A nanobody against a nuclear transport factor 2 family protein

The starting design was a 113-residue nanobody, modelled with all three CDRs lying against a mostly helical face of a nuclear transport factor 2 family protein from Planctomycetota. All structures and binding outcomes here were computed, and none was tested by experiment.

Target sequence: MTTVEIEEFAEILIQHARDPAVCASDMLFKSRGPTGKRWRASALGGSPEAFAKAIVPDIVDRVMFYLLHAIDDGLLKLSFTASNGKTVDLATETDGLAGWYMGSEGWRASYAKERFVDDFADLK

Starting nanobody: DVQLQASGGGSVQAGGSLRLSCVASQNINMFVSMGWYRQVPGSQRERVALIAGKFLVYAGSVEGRFTISRDNAKNSIYLQMNNLKPEDSAVYYCRASDYNYYWGQGTQVTVSS

Structure prediction before any mutation:
């Protein structure tokens, strides 16, 4: 049994992170942007397994983006307590968590150990 | 190629009301959120009000005085601003978001004492 507050949290996760990421990912194959072009090229040039590996990071990043975006928008009022004991309000401590995550010099570039493609690196 | 057109700004006396409108060139159901932001010279833009599905978010300074609403048939959102104060004076911007962020041109709101 969960509280109404936890159910609101769950509804936001599903409707404002999970479902938008599914929708955005579904539309990527036909999009005119560089990610869509790369997906279509991968689909034509490789095995089903190679195609799946090529698209997984992009799909994961959409989920991460929309989750962070919901925090940035104030739908999820969350704080984080770091190992030094300090607590910060995630929505107000940066100019945008989602942008820092996805940016060319952002957190994926700084910290990721698994593959990703920055389709917008050349546009900046 | 999303375009947002904000309008409805102007000058009013303190205690007065204004209604801002933002019309999108695309079906607004495609956005995960839309909202109003404001900026005074020399400061960063701040979120005033946001609508995301059934959820509404307001800045504490405007809660109870401002109301955001959406009309899907007109591809529009609105900001009803009541009991305006001089500190509400700013350029107001409409924002829509999906995987990208889209900004309208600002509309000036000026509240005289």
């Amino acid at each position: 049994m969960t509280t109404v507050e936890i159910e609101e949290f769950a509804e936001i996760l599903i409707q404002h992170a999970r479902d938008p990421a599914v929708c955005a990912s579904d539309m990527l194959f036909k999009s005119r942007g560089p990610t869509g072009k790369r997906w279509r090229a991968s689909a034509l040039g490789g095995s089903p397994e190679a195609f799946a590996k090529a698209i997984v990071p992009d799909i994961v990043d959409r989920v991460m983006f929309y989750l962070l975006h919901a925090i940035d928008d104030g739908l999820l009022k969350l704080s984080f307590t770091a190992s030094n004991g300090k607590t910060v309000d995630l929505a107000t401590e940066t100019d945008g968590l989602a942008g820092w995550y996805m940016g060319s010099e952002g957190w994926r570039a700084s910290y990721a150990k698994e593959r990703f493609v920055d389709d917008f690196a050349d546009l900046k | 190629d999303v375009q947002l057109q904000a309008s409805g700004g102007g000058s009013v006396q303190a205690g007065g009301s204004l209604r801002l409108s933002c019309v999108a060139s695309q079906n607004i159901n495609m956005f995960v959120s839309m909202g109003w932001y404001r900026q005074v010279p020399g400061s960063q833009r701040e979120r005033v009000a946001l609508i995301a599905g059934k959820f509404l978010v307001y800045a504490g300074s405007v809660e109870g005085r401002f109301t955001i609403s959406r009309d899907n048939a007109k591809n529009s959102i609105y900001l009803q601003m009541n009991n305006l104060k001089p500190e509400d004076s700013a350029v107001y911007y409409c924002r829509a978001s999906d995987y990208n962020y889209y900004w309208g041109q600002g509309t000036q709101v000026t509240v005289s004492s």

Numbering runs sequentially along each chain, not by an antibody scheme. CDR2 lay toward the target's N terminus, with F55 against the helix from target E8 to H16, K54 paired with target E11, and A52 and V57 at target L75. In the middle, binder S33, L50, R95 and the framework residue R47 surrounded target D73. In CDR3, S97, Y99 and Y101 followed the helix bearing target R62, F65, Y66 and H69, while V32 of CDR1 met target P20 and Y66. Each candidate was built from and compared with the best design so far, called the template.

1. The F55W variant's predicted grip on the target was tighter than before. In CDR2, tryptophan met the same target residues as phenylalanine had: E8, E11, I12, H16 and L75. The larger ring probably covered that patch more fully. This candidate became the template.

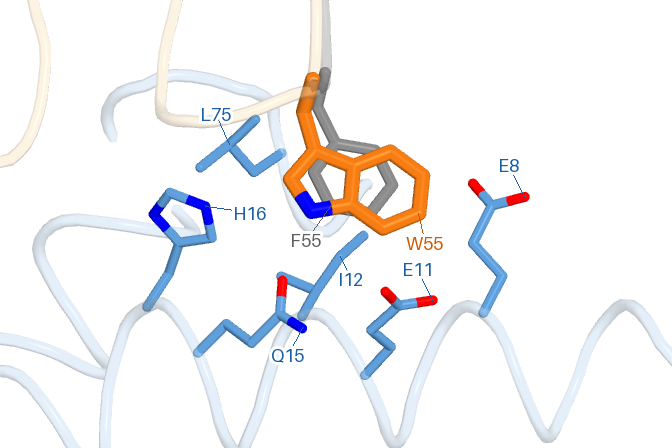
F55W beside target E8, E11, I12, H16 and L75, with the old side chain gray, the new one orange and target residues blue. Throughout, dashed lines are the polar contacts of just the one model drawn; the text goes by what most predictions agree on, which may be fewer bonds.

2. Y101S, computed against the template, was strongly negative for binding. The CDR3 tyrosine had rested against target H69 and hydrogen bonded to it, and with serine the nanobody could not be placed reliably. Serine keeps a hydroxyl but presumably lacked the reach and surface of the ring.

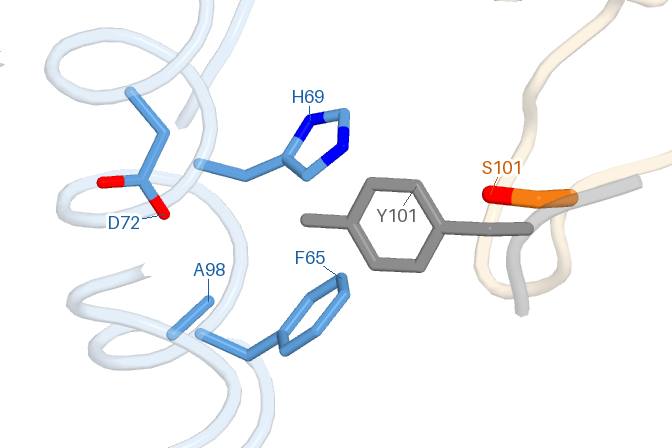
Y101S with target F65, H69, D72 and A98.

3. For Y99L, the computation gave weaker binding. Leucine at this CDR3 position still touched target F65 and Y66, but lost target R62 and M102, along with the backbone hydrogen bond to Y66. A smaller aliphatic group seemed unable to span the site.

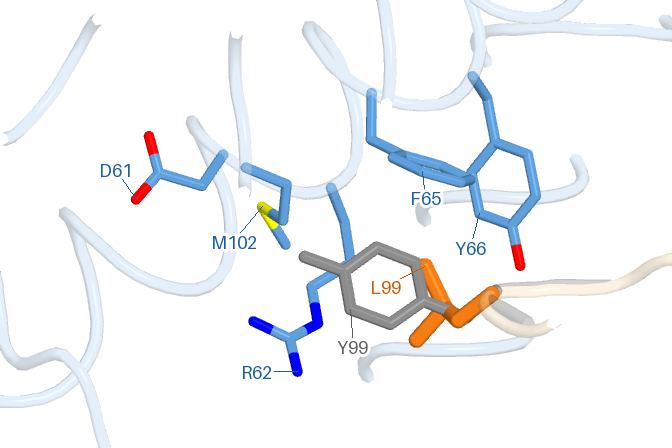
Y99L with target R62, F65, Y66 and M102.

4. The R95N variant's modelled grip was far looser. This CDR3 arginine had formed a salt bridge with target D73, and no dependable binding mode emerged without it. Asparagine is short and neutral, so it was unlikely to replace that pairing.

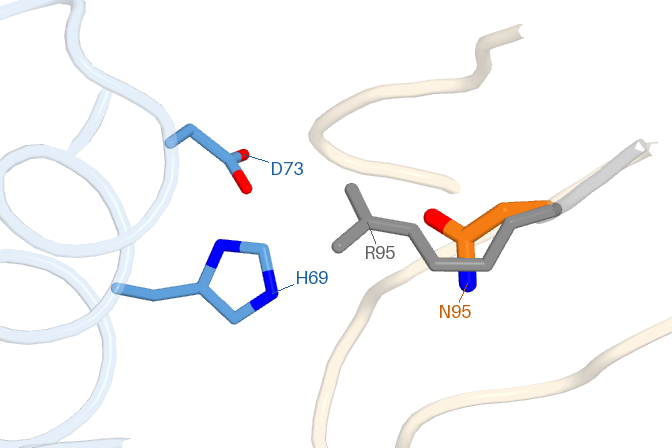
R95N with target H69 and D73.

5. V57T came out strongly negative for predicted binding. The CDR2 valine had lain against target L75, whereas the variant's placement was uncertain. Threonine has nearly the same shape, which suggests that the cost lay in putting a hydroxyl beside a leucine.

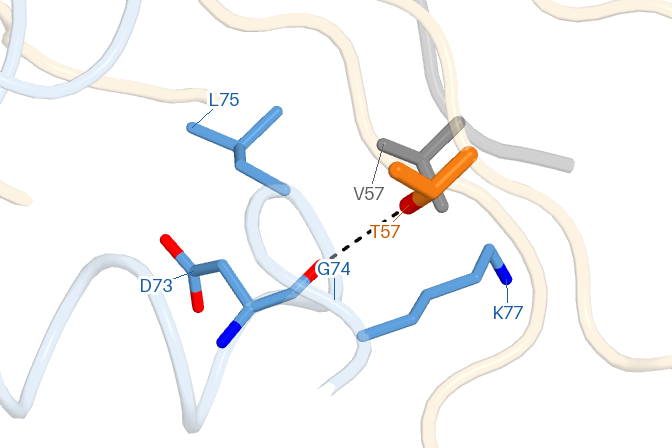
V57T with target D73, G74, L75 and K77.

6. For G53S and V57I together, the computation gave tighter binding. In CDR2, glycine had only grazed target H16, and serine now hydrogen bonded to it, while position 57 shifted its contact from target L75 to G74. Binder W55 gained a hydrogen bond to target E8, and the backbone of binder A52 lost its bond to H16. The loop appeared to have reseated, though neither edit could be credited alone. Both were carried into the template.

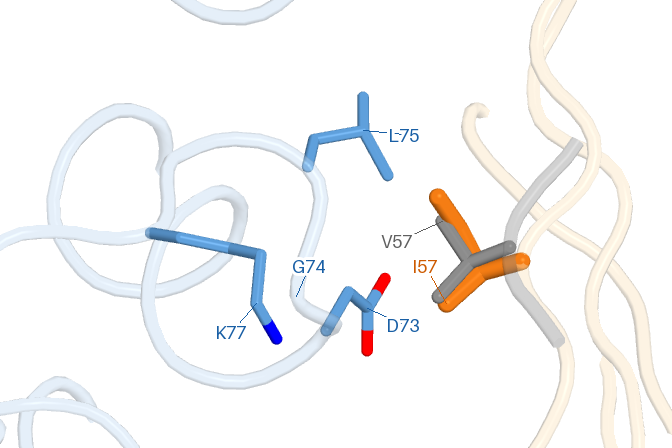
V57I with target D73, G74, L75 and K77.

7. The S97Y variant's predicted hold was looser than the template's. In CDR3, serine's hydrogen bond to target H69 gave way to ring contacts with target F65, Y66 and H69, and binder Y99 lost its backbone bond to Y66. The added surface apparently did not repay the lost hydrogen bonds.

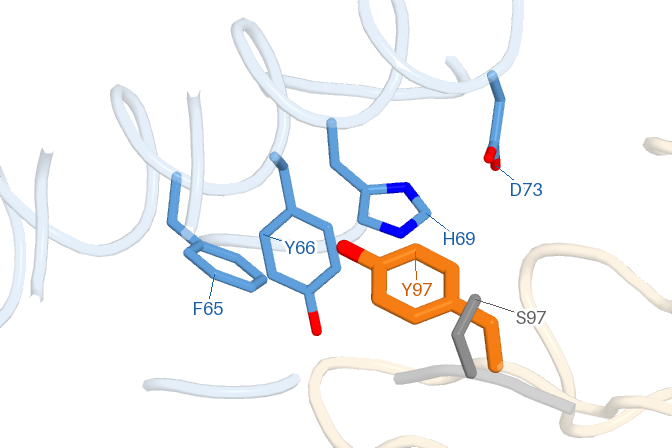
S97Y with target F65, Y66, H69 and D73.

8. W55R, set against the template, was strongly negative for computed binding. Tryptophan had covered target E8, E11, I12 and H16 and hydrogen bonded to E8, but arginine yielded no convincing complex. Although the glutamates might seem to invite a positive charge, the patch probably depended more on a broad ring.

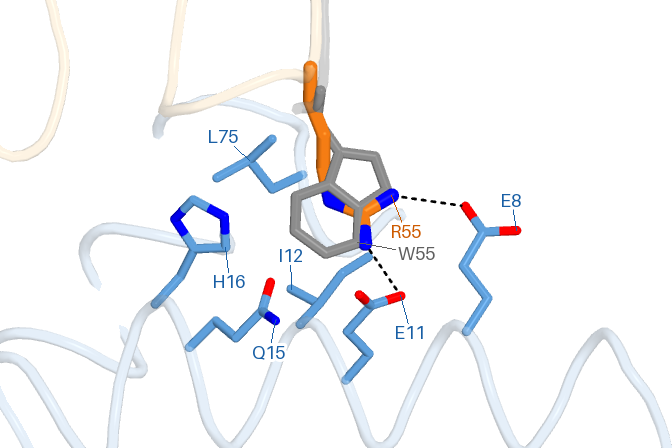
W55R with target E8, E11, I12 and H16.

9. For S33Y, the prediction was much weaker binding. The CDR1 serine had hydrogen bonded to target D73, and the tyrosine variant had no well-defined position on the target. There was probably too little room for a ring among the side chains gathered around that aspartate.

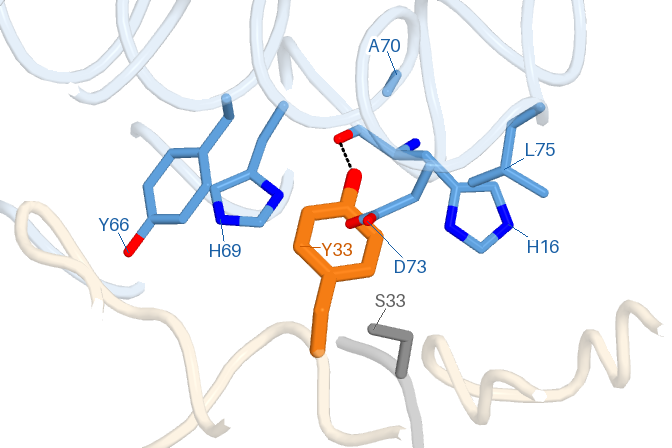
S33Y with target H16, Y66, H69, D73 and L75.

10. With W55H and Y99W, the modelled grip was far looser. Binder W55 had covered the target's N-terminal helix, and binder Y99 had lain among target R62, F65, Y66 and M102, by now also hydrogen bonding to R62. The variant gave no trustworthy arrangement to inspect. Histidine may have been too small or tryptophan too bulky, but their effects could not be separated.

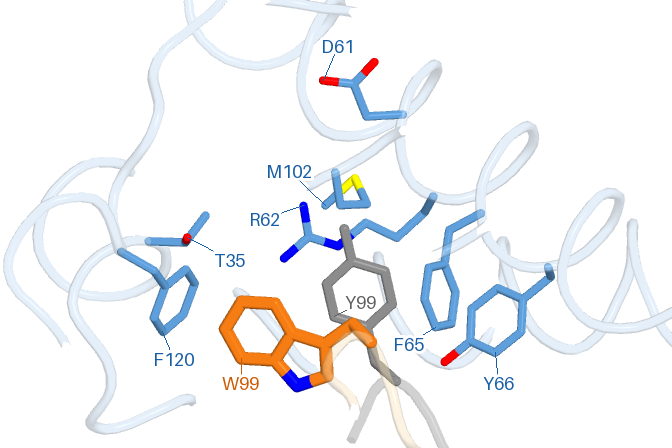
Y99W with target R62, F65, Y66 and M102.

11. L50M with A52G was strongly negative for predicted binding. In CDR2, leucine had contacted target D73 and alanine target L75, and after the edits the binding mode was unresolved. Methionine and glycine both add flexibility, and glycine also gives up a methyl group, so either could have been responsible.

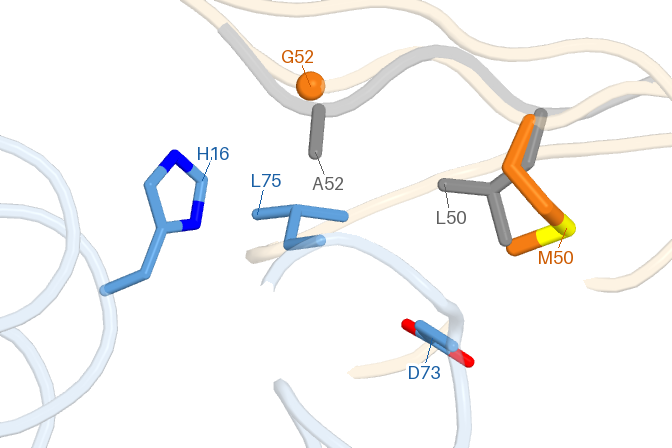
L50M and A52G, laid onto the earlier design's pose, with target H16, D73 and L75.

12. For S33T with R95K, the computation gave much weaker binding. Both original residues had engaged target D73, serine by a hydrogen bond and arginine by a salt bridge. The edits preserved the hydroxyl and the charge, yet the nanobody could not be positioned with confidence. Exact geometry seemed to matter for at least one of the pair.

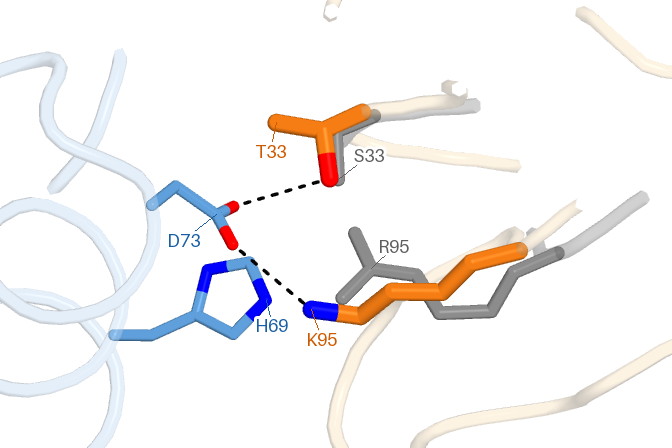
S33T and R95K with target H69 and D73.

13. With M30F and D98F, the expected grip was far looser. M30 in CDR1 had only brushed target M27, and D98 in CDR3 had been similarly marginal at target F65 and Y66. No reliable complex was obtained, and such faint contacts do not explain so large a loss.

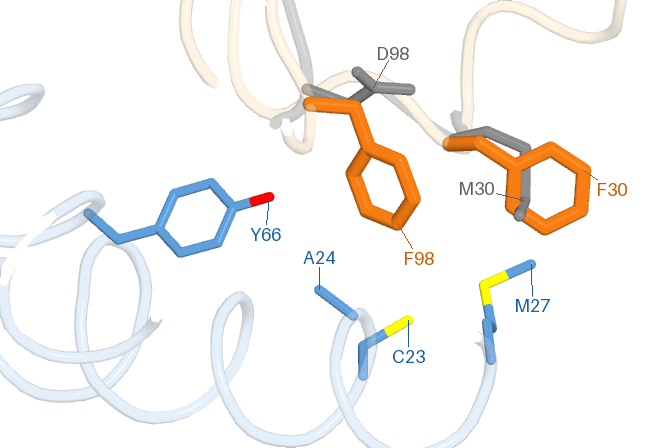
M30F and D98F with target C23, A24, M27 and Y66.

14. L50I, computed against the template, was positive for binding. Isoleucine at this CDR2 position sat against target D73 as leucine had, so the contacts do not account for the gain. Branching closer to the backbone may have improved the local fit. The edit joined the template.

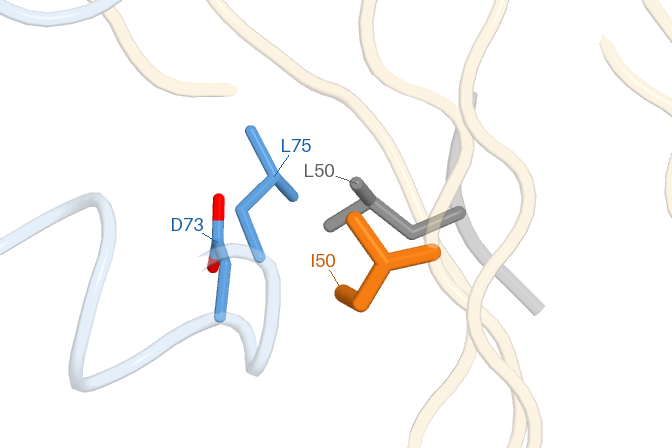
L50I with target D73 and L75.

15. For D98R, the prediction was much weaker binding. Where aspartate had hardly met the target, arginine reached target M27 and made a backbone hydrogen bond to target Y66. However, binder S53 lost its bond to target H16, and binder Y99 lost both its bond and its packing with target R62. The local gain seemed to unsettle the wider interface.

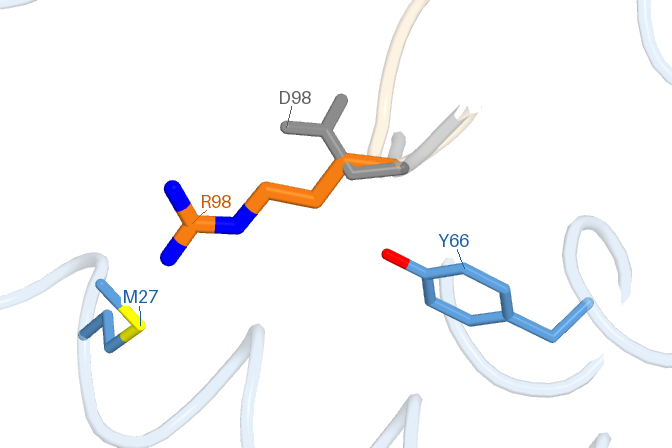
D98R with target M27 and Y66.

16. The D98Y variant's modelled hold was far looser than the template's. Tyrosine also reached target M27 and bonded through its backbone to target Y66. Meanwhile binder S53 and W55 lost their hydrogen bonds to target H16 and E8, respectively, and binder Y99 came away from target F65. Since chemically different replacements fared alike, the small, acidic aspartate may have helped to shape CDR3.

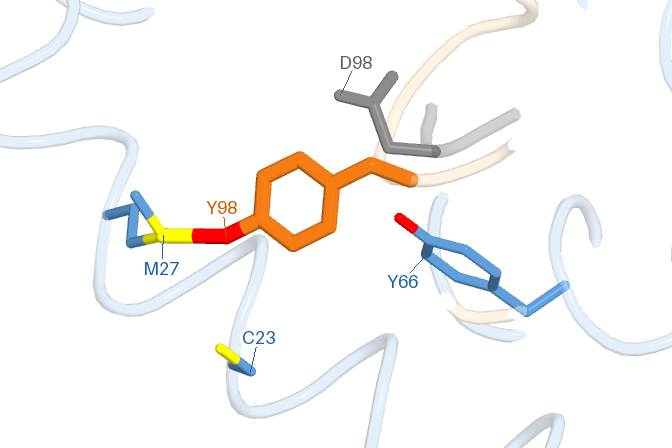
D98Y with target C23, M27 and Y66.

17. S53Y came out negative for computed binding. The CDR2 serine's hydrogen bond to target H16 was exchanged for ring contacts with target Q15 and H16. As at binder position 97, a short hydrogen bonding side chain appeared to be worth more than extra bulk.

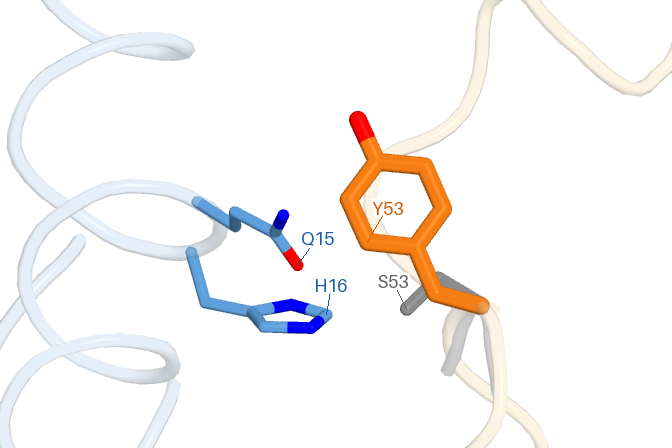
S53Y with target Q15 and H16.

18. For Y101P, the computation gave weaker binding. Tyrosine had lain against target F65 and H69 and hydrogen bonded to the latter, whereas proline made no consistent contact. As with serine here, loss of the phenol ring was the likely cause.

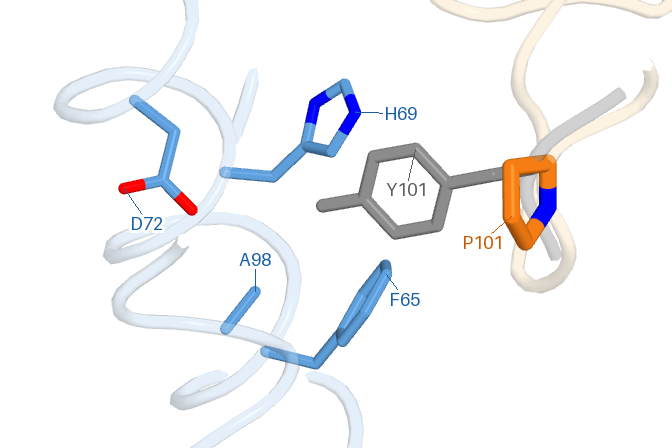
Y101P with target F65, H69, D72 and A98.

The best design was candidate 14, which carried L50I, G53S, F55W and V57I, all in CDR2. Its predicted binding was far better than that of the starting design, although confidence in the modelled interface was only moderate.

Final nanobody: DVQLQASGGGSVQAGGSLRLSCVASQNINMFVSMGWYRQVPGSQRERVAIIASKWLIYAGSVEGRFTISRDNAKNSIYLQMNNLKPEDSAVYYCRASDYNYYWGQGTQVTVSS

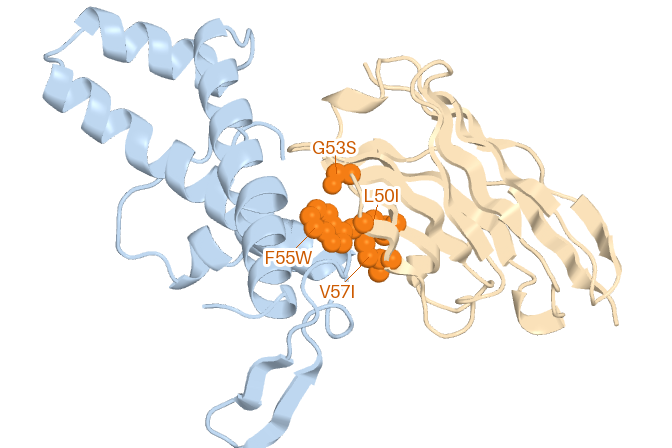
The whole final complex, with the target pale blue, the binder pale orange and the side chains that differ from the start as orange spheres.

The predictions favored a binder with aromatic anchors on either side of a closely fitted polar center. On the target's N-terminal helix, binder position 55 did best with tryptophan, while the neighboring K54 kept its salt bridge to target E11. Along the helix from target R62 to H69, tyrosines at binder 99 and 101 supplied both ring surface and hydrogen bonds. Between these anchors, target D73 was best served by binder S33 and R95, with isoleucine at 50 and R47 alongside. Serines at binder 53 and 97 suited target H16 and H69, and the nonpolar A52 and I57 suited the target loop at G74 and L75.

The predictions disfavored replacing the anchors with nonaromatic residues, putting tyrosine where a serine made a hydrogen bond, and making binder position 57 polar. They also argued against disturbing binder S33 and R95, even by a pair of conservative edits, and against large side chains in place of binder D98, where new contacts came at the expense of established ones.